Mutating a minibinder against a luciferase domain-containing protein

The target is a luciferase domain-containing protein from Actinomycetes: MTTLELPRRAGERPRTGPEVPHVQLSQNVPPEITDELKSWMSTALDGAVIKPSEISEPGSLAFFVNGAPGAVLLPPRLDAEFVHVHRDGSLHMALSAGDQASLIDAGWGERHPLYGPVVNVVMLYGPRDRDELEIAKKVVLAAHRYATTG

The starting binder is: SPEEEIAWYRERLGELAVILVLAREFLAERLAAGADNAAAIARSIGWFERQARRLRRILRRLERVVREARQ

Predicted complex (target, then binder):
């Protein structure tokens, strides 16, 4: 199992909100890229259960492990939801500590505002084009592996 | 079905209650530590509280509909 190795994200970090709901406020993601990501996630994440999310940010699409998780995952259940995609194209996910560091260090994301004992969650900034969509796919696969194996 | 919706809302409210307990404990810890993000955490708790109130109102309406239909 190898830690994510990511190229440095191009451009400035997007602005994000300091609180829940944790949203991306700048560098709008093209809707067609977000739709492509959601479509890919819906078929690529073997065994995942797909539901709308009503608690995190309304209008999000959420993905759940089917069965026993390998790690502590997203609230509220902590044992099922491992990633969701916001209307703005950004994502929240559970990742290993090493993958979180890689994500943040390369500029692709940040910790959730409540990160700590309550929430072990990071944001992946919304992909702006198809090259960044490929990066998002790699990160989502890492989240799925973490959710299923730890 | 209304019974499935009731079950959905009850489960979501239970989950929100757990989140709120944990978030309030986190806020207390951050206040004691003098953290400068305590206000943002408090506003986040407020948002969760508003969601719980919204879901509770929907649940109460559904429960009344089902109860009255059984009479």
């Amino acid at each position: 199992m190898t830690t994510l190795e990511l190229p440095r994200r191009a451009g400035e970090r997007p602005r994000t909100g300091p609180e829940v709901p944790h949203v991306q406020l700048s560098q709008n993601v093209p809707p067609e890229i977000t739709d492509e990501l959601k479509s890919w996630m819906s078929t690529a994440l073997d065994g995942a259960v797909i539901k709308p999310s009503e608690i995190s940010e309304p209008g999000s699409l959420a993905f759940f492990v089917n069965g026993a998780p390998g790690a502590v995952l997203l609230p509220p259940r902590l044992d099922a939801e491992f990633v969701h995609v916001h209307r703005d194209g950004s994502l929240h996910m559970a990742l290993s500590a090493g993958d979180q560091a890689s994500l943040i260090d390369a500029g692709w994301g940040e910790r959730h505002p409540l990160y700590g004992p309550v929430v072990n969650v990071v944001m992946l900034y919304g992909p702006r084009d198809r090259d960044e969509l490929e990066i998002a796919k790699k990160v989502v696969l890492a989240a799925h592996r973490y959710a299923t194996t730890g | 079905s209304p019974e499935e919706e009731i079950a959905w809302y009850r489960e979501r409210l239970g989950e929100l209650a757990v989140i709120l307990v944990l978030a309030r404990e986190f806020l207390a810890e951050r206040l004691a530590a003098g953290a400068d993000n305590a206000a943002a955490i408090a506003r986040s708790i407020g948002w969760f509280e508003r969601q719980a109130r919204r879901l509770r109102r929907i649940l109460r309406r559904l429960e009344r509909v089902v109860r009255e239909a059984r009479q």

All structures and effects described here come from computation, and none has been measured by experiment.

1. The takeaway for R12L+W47L is that predicted binding deteriorates sharply. In the starting binder, R12 rests against target I55, while W47 covers target V20, P21 and I55. The variant cannot be placed reliably on the target. Leucine may lack the reach of either side chain, but the two losses cannot be separated. The starting binder remains the working design.

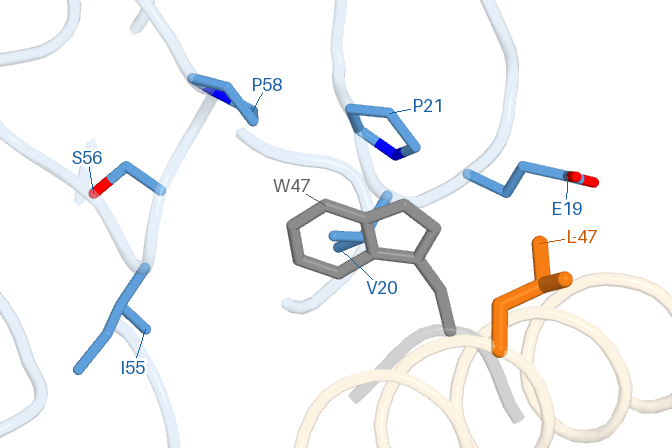
W47L laid onto the earlier pose near target V20, P21 and I55, with the old side chain gray, the new one orange and target residues blue. Only one of the repeated predictions is pictured each time, with dashes for its possible hydrogen bonds; the text goes by what most predictions agree on, which may be fewer bonds.

2. What is modeled here is E11R+E15N, and it appears to enhance binding greatly. Binder E11 only grazes target R77, whereas R11 forms a salt bridge with target E54, despite lying near the positive K51. Binder position 15 trades target P76 and R77 for L78, and W47 loses contact with target I55. Shedding two acids plausibly suits a target surface bearing E54 and D79. This variant becomes the working design.

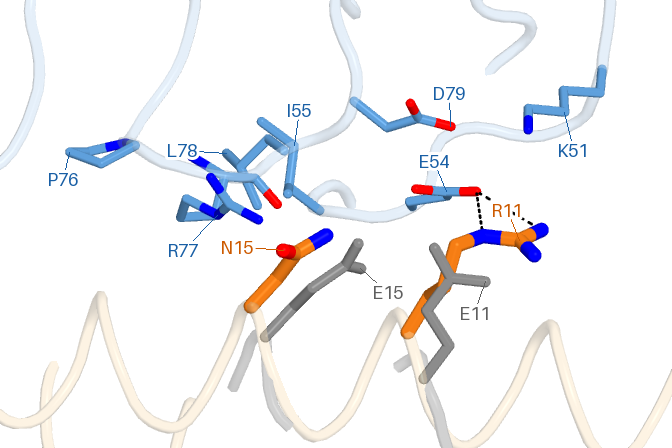
E15N and E11R among target K51, E54, P76, R77, L78 and D79.

3. Under W8H+F26W+F48Y, predicted affinity moves upward. Binder W26 keeps the phenylalanine's contacts with target L114, P117 and V118, and Y48 stays on target V20 and L114. H8 touches target E54 more lightly than W8 does. Elsewhere, binder N15 gains a hydrogen bond to the target E54 backbone, and A40 leaves target P18. The broader ring at 26 may cover its nonpolar patch better, though no single mutation can claim the gain. All three are carried forward.

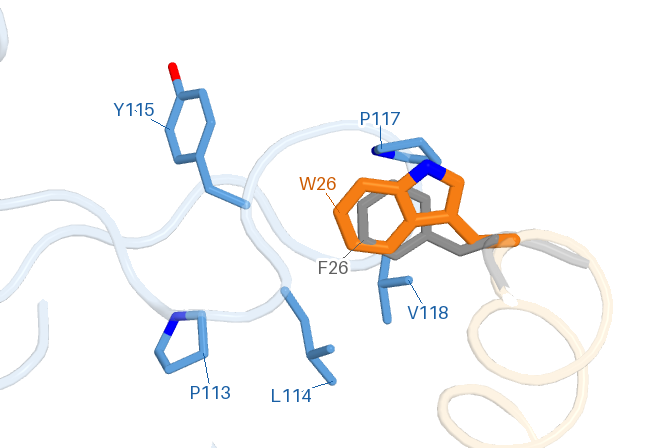
F26W beside target L114, P117 and V118.

4. Introducing R11E+W26M+S44L+R70A greatly decreases predicted affinity, and no dependable complex emerges. In the working design, S44 hydrogen-bonds to the backbone of target V20, which a leucine side chain cannot do. The variant also reverses the charge facing target E54 and removes the ring at 26. Binder R70 has no lasting contact to lose, so the other three mutations are likelier causes. None is kept.

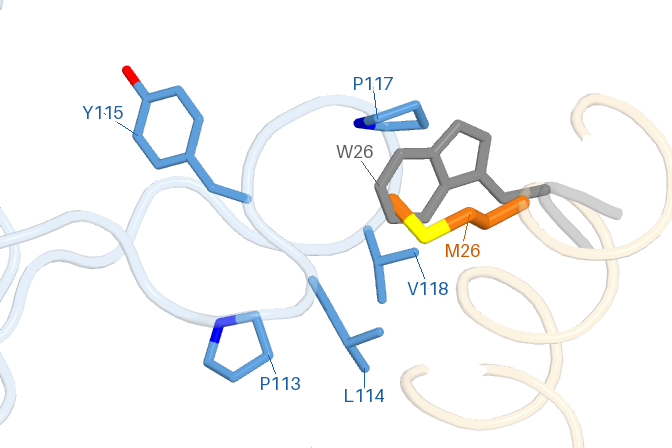
W26M laid onto the earlier pose, with target L114, P117 and V118.

5. For R11E+W26H+Y48I, the upshot is much poorer predicted binding. The binder settles into a different pose, in which E11 and I48 make no sustained contact and H26 holds only V118 of the target patch that tryptophan spans. Smaller side chains at 26 and 48 may leave too little to grip target L114, just as the salt bridge disappears. The working design stands.

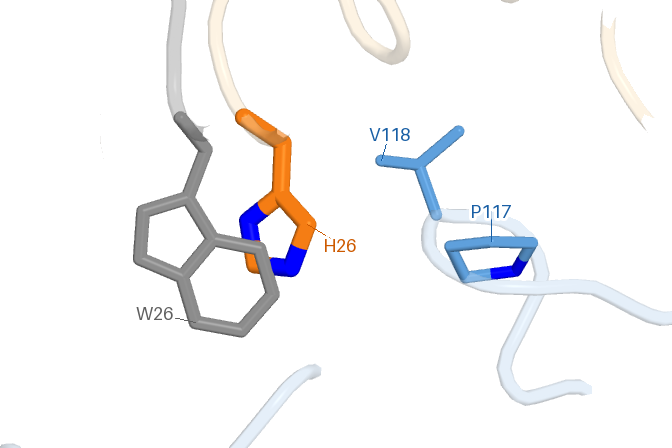
W26H near target P117 and V118, with the old binder laid onto the new pose.

6. The case modeled next, R12I+A23F+Y48V, appears to impair binding severely. Binder R12 hydrogen-bonds to the target backbone at S53 and S56, a role closed to isoleucine. Phenylalanine may crowd the spot where A23 meets target V118, and valine at 48 may fall short of target V20 and L114. With no trustworthy pose, these readings rest on the old contacts. The variant is dropped.

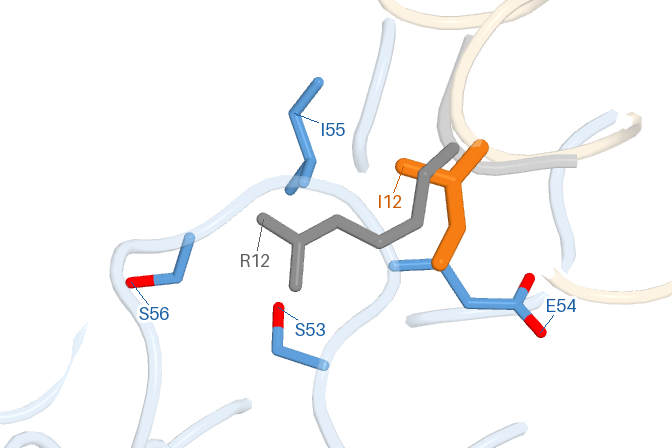
R12I laid onto the earlier pose, alongside target S53, E54, I55 and S56.

7. Under R11E+V21R+W26F+Q51K, expected affinity moves downward. Binder E11 forfeits the salt bridge and lies near target D79, a like charge. F26 retains the tryptophan's partners, R21 stays off the interface, and binder K51 reaches target I55 and the E54 backbone. Binder H8 and R12 gain hydrogen bonds to target E54, but N15 loses its own, and R12 releases target S53 and S56. The new contacts apparently fail to repay the losses, and the working design is unchanged.

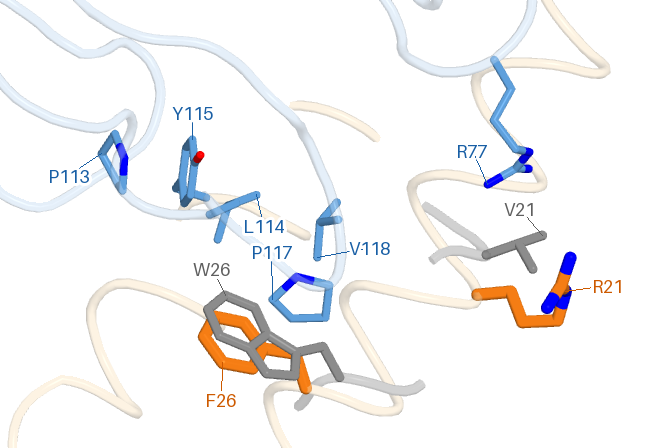
W26F and V21R with target R77, L114, P117 and V118.

8. Introducing R11E+N15T+I41K+W47S lowers computed affinity steeply and leaves the binder's placement uncertain. In the working design, N15 hydrogen-bonds to target D79 and the E54 backbone, I41 leans on target L114, and W47 lies over target V20, P21 and E57. The mutations probably disturb the polar network, put a charge against a leucine and strip away a broad ring all at once. They are discarded.

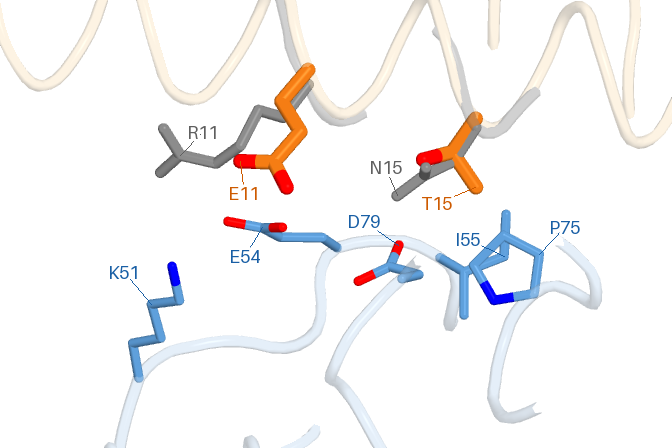
N15T and R11E laid onto the earlier pose near target K51, E54, P75 and D79.

9. The takeaway for H8W+R11E+S44L is a large deterioration in predicted binding. No reliable pose is found. Positions 8 and 11 merely regain their starting residues, which are compatible with a defined complex, so suspicion falls on S44L. Leucine may be too bulky where serine sits against target V20 and L114, although the salt bridge to target E54 is also removed. The working design stays.

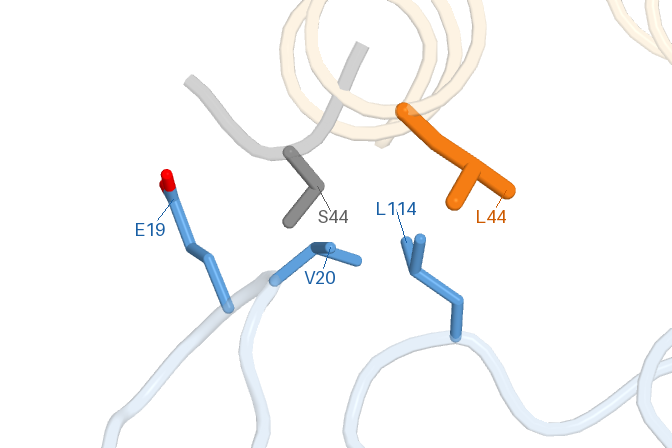
S44L next to target E19, V20 and L114.

10. Modeling R11A+N15E+W26L+E29D suggests that it greatly impairs binding. Binder A11 no longer reaches target E54, and E15 contacts target I55, P76 and D79, setting acid against acid where asparagine offers a hydrogen bond. L26 keeps only target L114, while D29, like E29, is not engaged. Binder R12 also loses its backbone hydrogen bonds, and A23 leaves target V118. Both polar and nonpolar contacts seem to suffer, and nothing is retained.

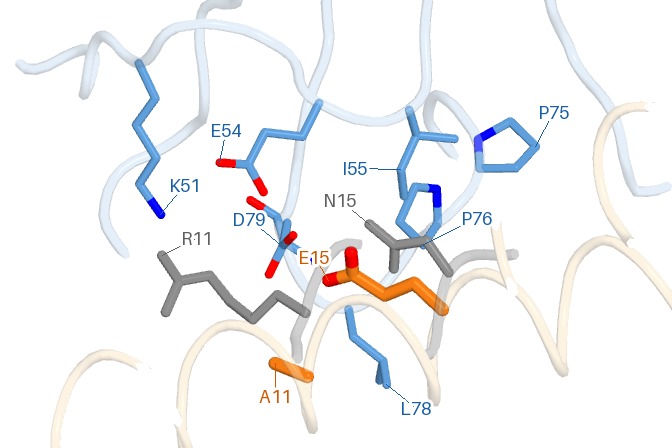
N15E and R11A amid target E54, I55, P76 and D79.

11. Under V18E+G34P, modeled affinity declines. Binder V18 has no persistent partner, whereas E18 rests on target P76. Position 34, in the loop between the binder's helices, is away from the interface with either residue. The contacts do not explain the decline; proline might strain a turn that suits glycine, but that is conjecture. The pair is set aside.

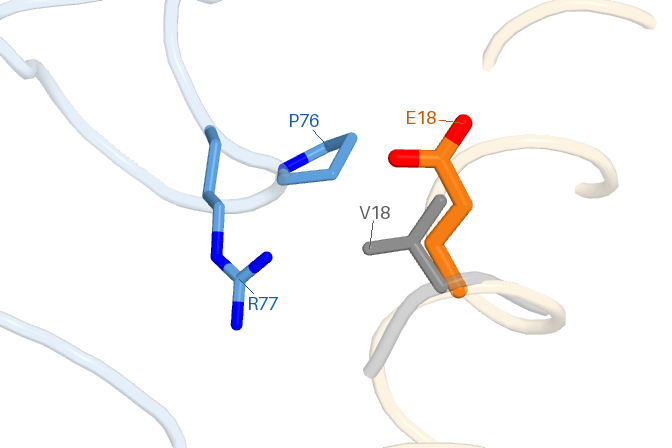
V18E beside target P76 and R77.

12. Introducing H8R+R11N+Y48V sharply decreases expected affinity, with no credible bound arrangement. Binder H8 only brushes target P52, S53 and E54, so it has little contact to lose. Asparagine at 11 cannot form the salt bridge to target E54, and valine at 48 again removes a ring from target V20 and L114. Those changes may matter more, though neither is isolated. The working design is unchanged.

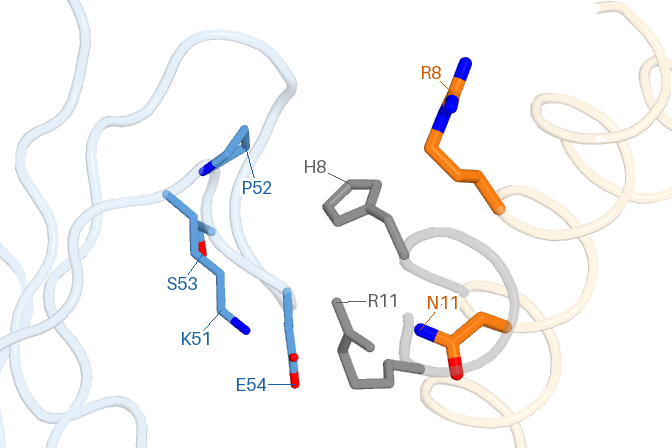
R11N and H8R along target K51, P52, S53 and E54.

13. For R12A+R43L, the conclusion is that predicted binding weakens greatly. Alanine cannot supply the hydrogen bonds from binder R12 to the target S53 and S56 backbone, and leucine cannot replace the salt bridge from R43 to target E19. Each helix thus gives up a polar anchor, which may be why no convincing pose results. Both arginines stay.

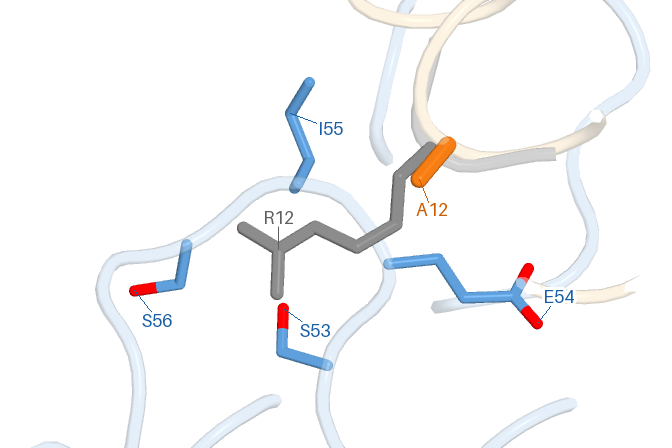
R12A laid onto the earlier pose, with target S53, E54 and S56.

14. What is modeled in this case is H8N+R12Y+W26F+W47I, and it appears to weaken binding drastically. The binder shifts on the target: Y12 takes over target V20 and P21 from W47, N8 meets target P58, and I47 merely skims target P113 and L114. F26 keeps target P117 and V118. The new contacts probably reflect a binder that has lost its anchors at 12 and 47, and the variant is dropped.

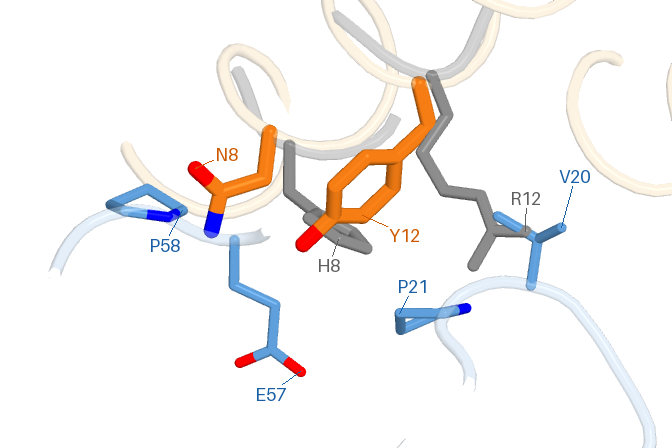
R12Y and H8N near target V20, P21 and P58, with the old binder laid onto the new pose.

15. Under R11Y+W47H, predicted affinity falls a long way. Binder Y11 lies against target R77 instead of pairing with E54. H47 still meets target V20 and P21 but no longer E57. Binder R12 and N15 lose their hydrogen bonds to the target backbone, and a new contact between Y48 and target I55 evidently does not compensate. The salt bridge may help hold its neighbors in register. Neither mutation is kept.

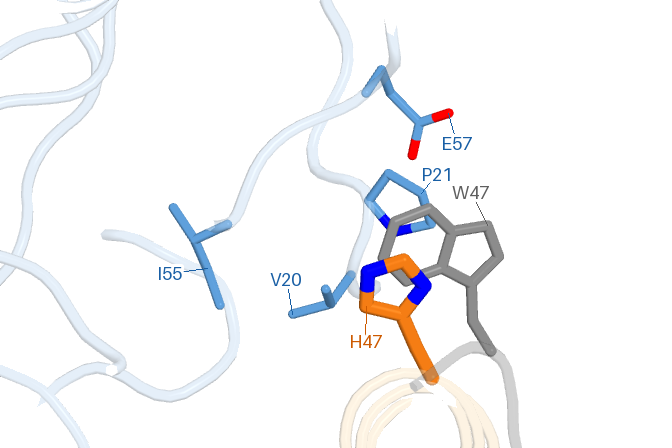
W47H with target V20, P21, I55 and E57.

16. Introducing R12E+N15S+Y48F greatly reduces computed affinity. Binder E12 cannot donate arginine's hydrogen bonds and only grazes target E54 and P76, while S15 sits against target P76 and R77. Even the unmutated R11 loses its salt bridge. F48 keeps the tyrosine's contacts and, with W47, gains target I55, and binder R54 bonds to the target E54 backbone. The damage therefore seems to come from positions 12 and 15. The working design stands.

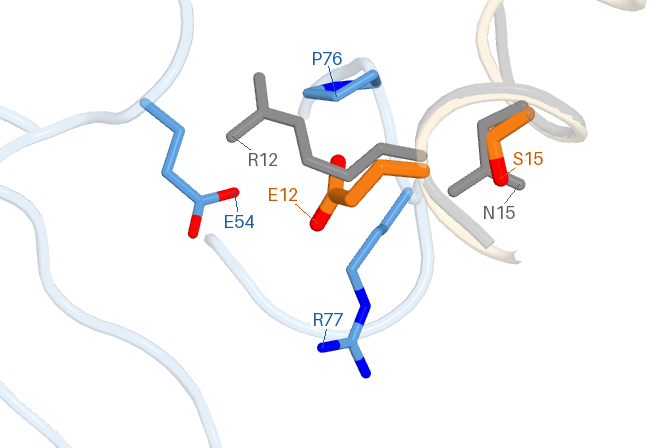
N15S and R12E near target E54, P76 and R77, with the old binder laid onto the new pose.

17. The takeaway for W26I+W47I is far weaker predicted binding, without a well-defined complex. In the working design, W26 spans target L114, P117 and V118, and W47 spans target V20, P21 and E57. Isoleucine is also nonpolar, so hydrophobicity alone seems insufficient: at least one site probably needs a broad, flat ring. Both tryptophans remain.

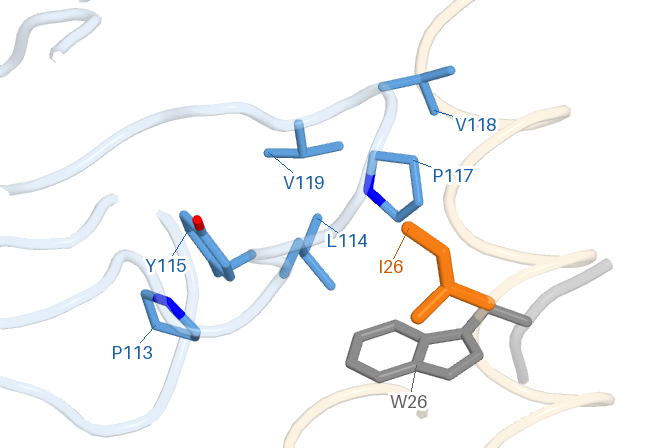
W26I beside target L114, P117, V118 and V119.

18. When E5M+V18E+L31E+L55D is modeled, it appears to enhance binding. Binder E18 gains contact with target P76, while binder positions 5, 31 and 55 have no stable target partner before or after. V18E makes the same contact in variant 11, which fares worse, so the contacts do not explain the gain, and the accompanying mutations presumably decide the difference. All four enter the working design.

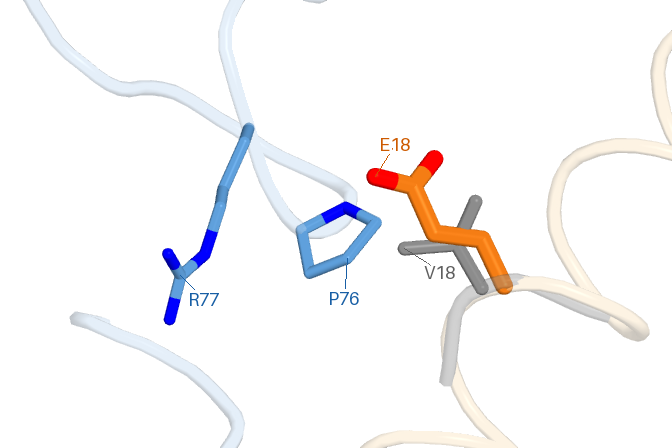
V18E with target P76 and R77.

The best design is variant 18, which carries E5M+W8H+E11R+E15N+V18E+F26W+L31E+F48Y+L55D. Its interface is modeled with confidence, and it is predicted to bind far better than the starting binder.

Its sequence is: SPEEMIAHYRRRLGNLAEILVLAREWLAEREAAGADNAAAIARSIGWYERQARRDRRILRRLERVVREARQ

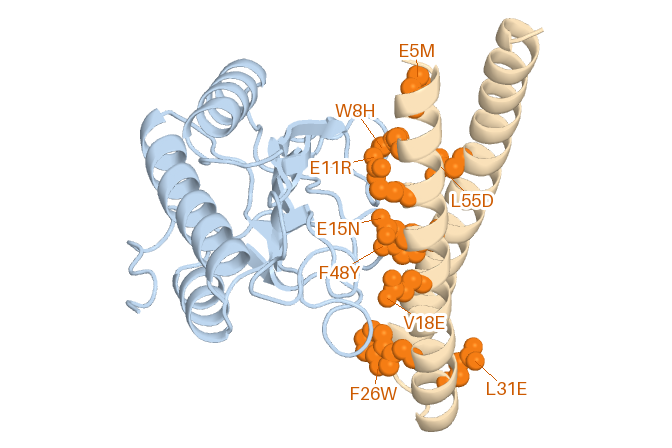
The whole final complex, with the target pale blue, the binder pale orange and side chains that differ from the start as orange spheres.

The predictions favor a binder that meets the target's S53 to S56 loop and D79 with positive charge and hydrogen-bond donors. On the first helix, that means arginine at 11 to pair with target E54, arginine at 12 to reach the loop's backbone, and neutral asparagine at 15. On the second helix, they favor keeping R43 opposite target E19 and a small, hydrogen-bonding serine at 44 against target V20.

The target's nonpolar patches appear to prefer large aromatic side chains: tryptophan at binder position 26 over L114, P117 and V118, tryptophan at 47 over V20 and P21, and tyrosine, or perhaps phenylalanine, at 48. Binder L16, I19, L22, A23 and I41 complete this nonpolar face. The predictions disfavor acids at 11, 12 or 15, added bulk at 23 or 44, and smaller or aliphatic replacements for the rings. Because every variant combines mutations, these preferences are inferences, firmest for R11, R12, W26 and W47, whose replacement repeatedly accompanies weaker predicted binding.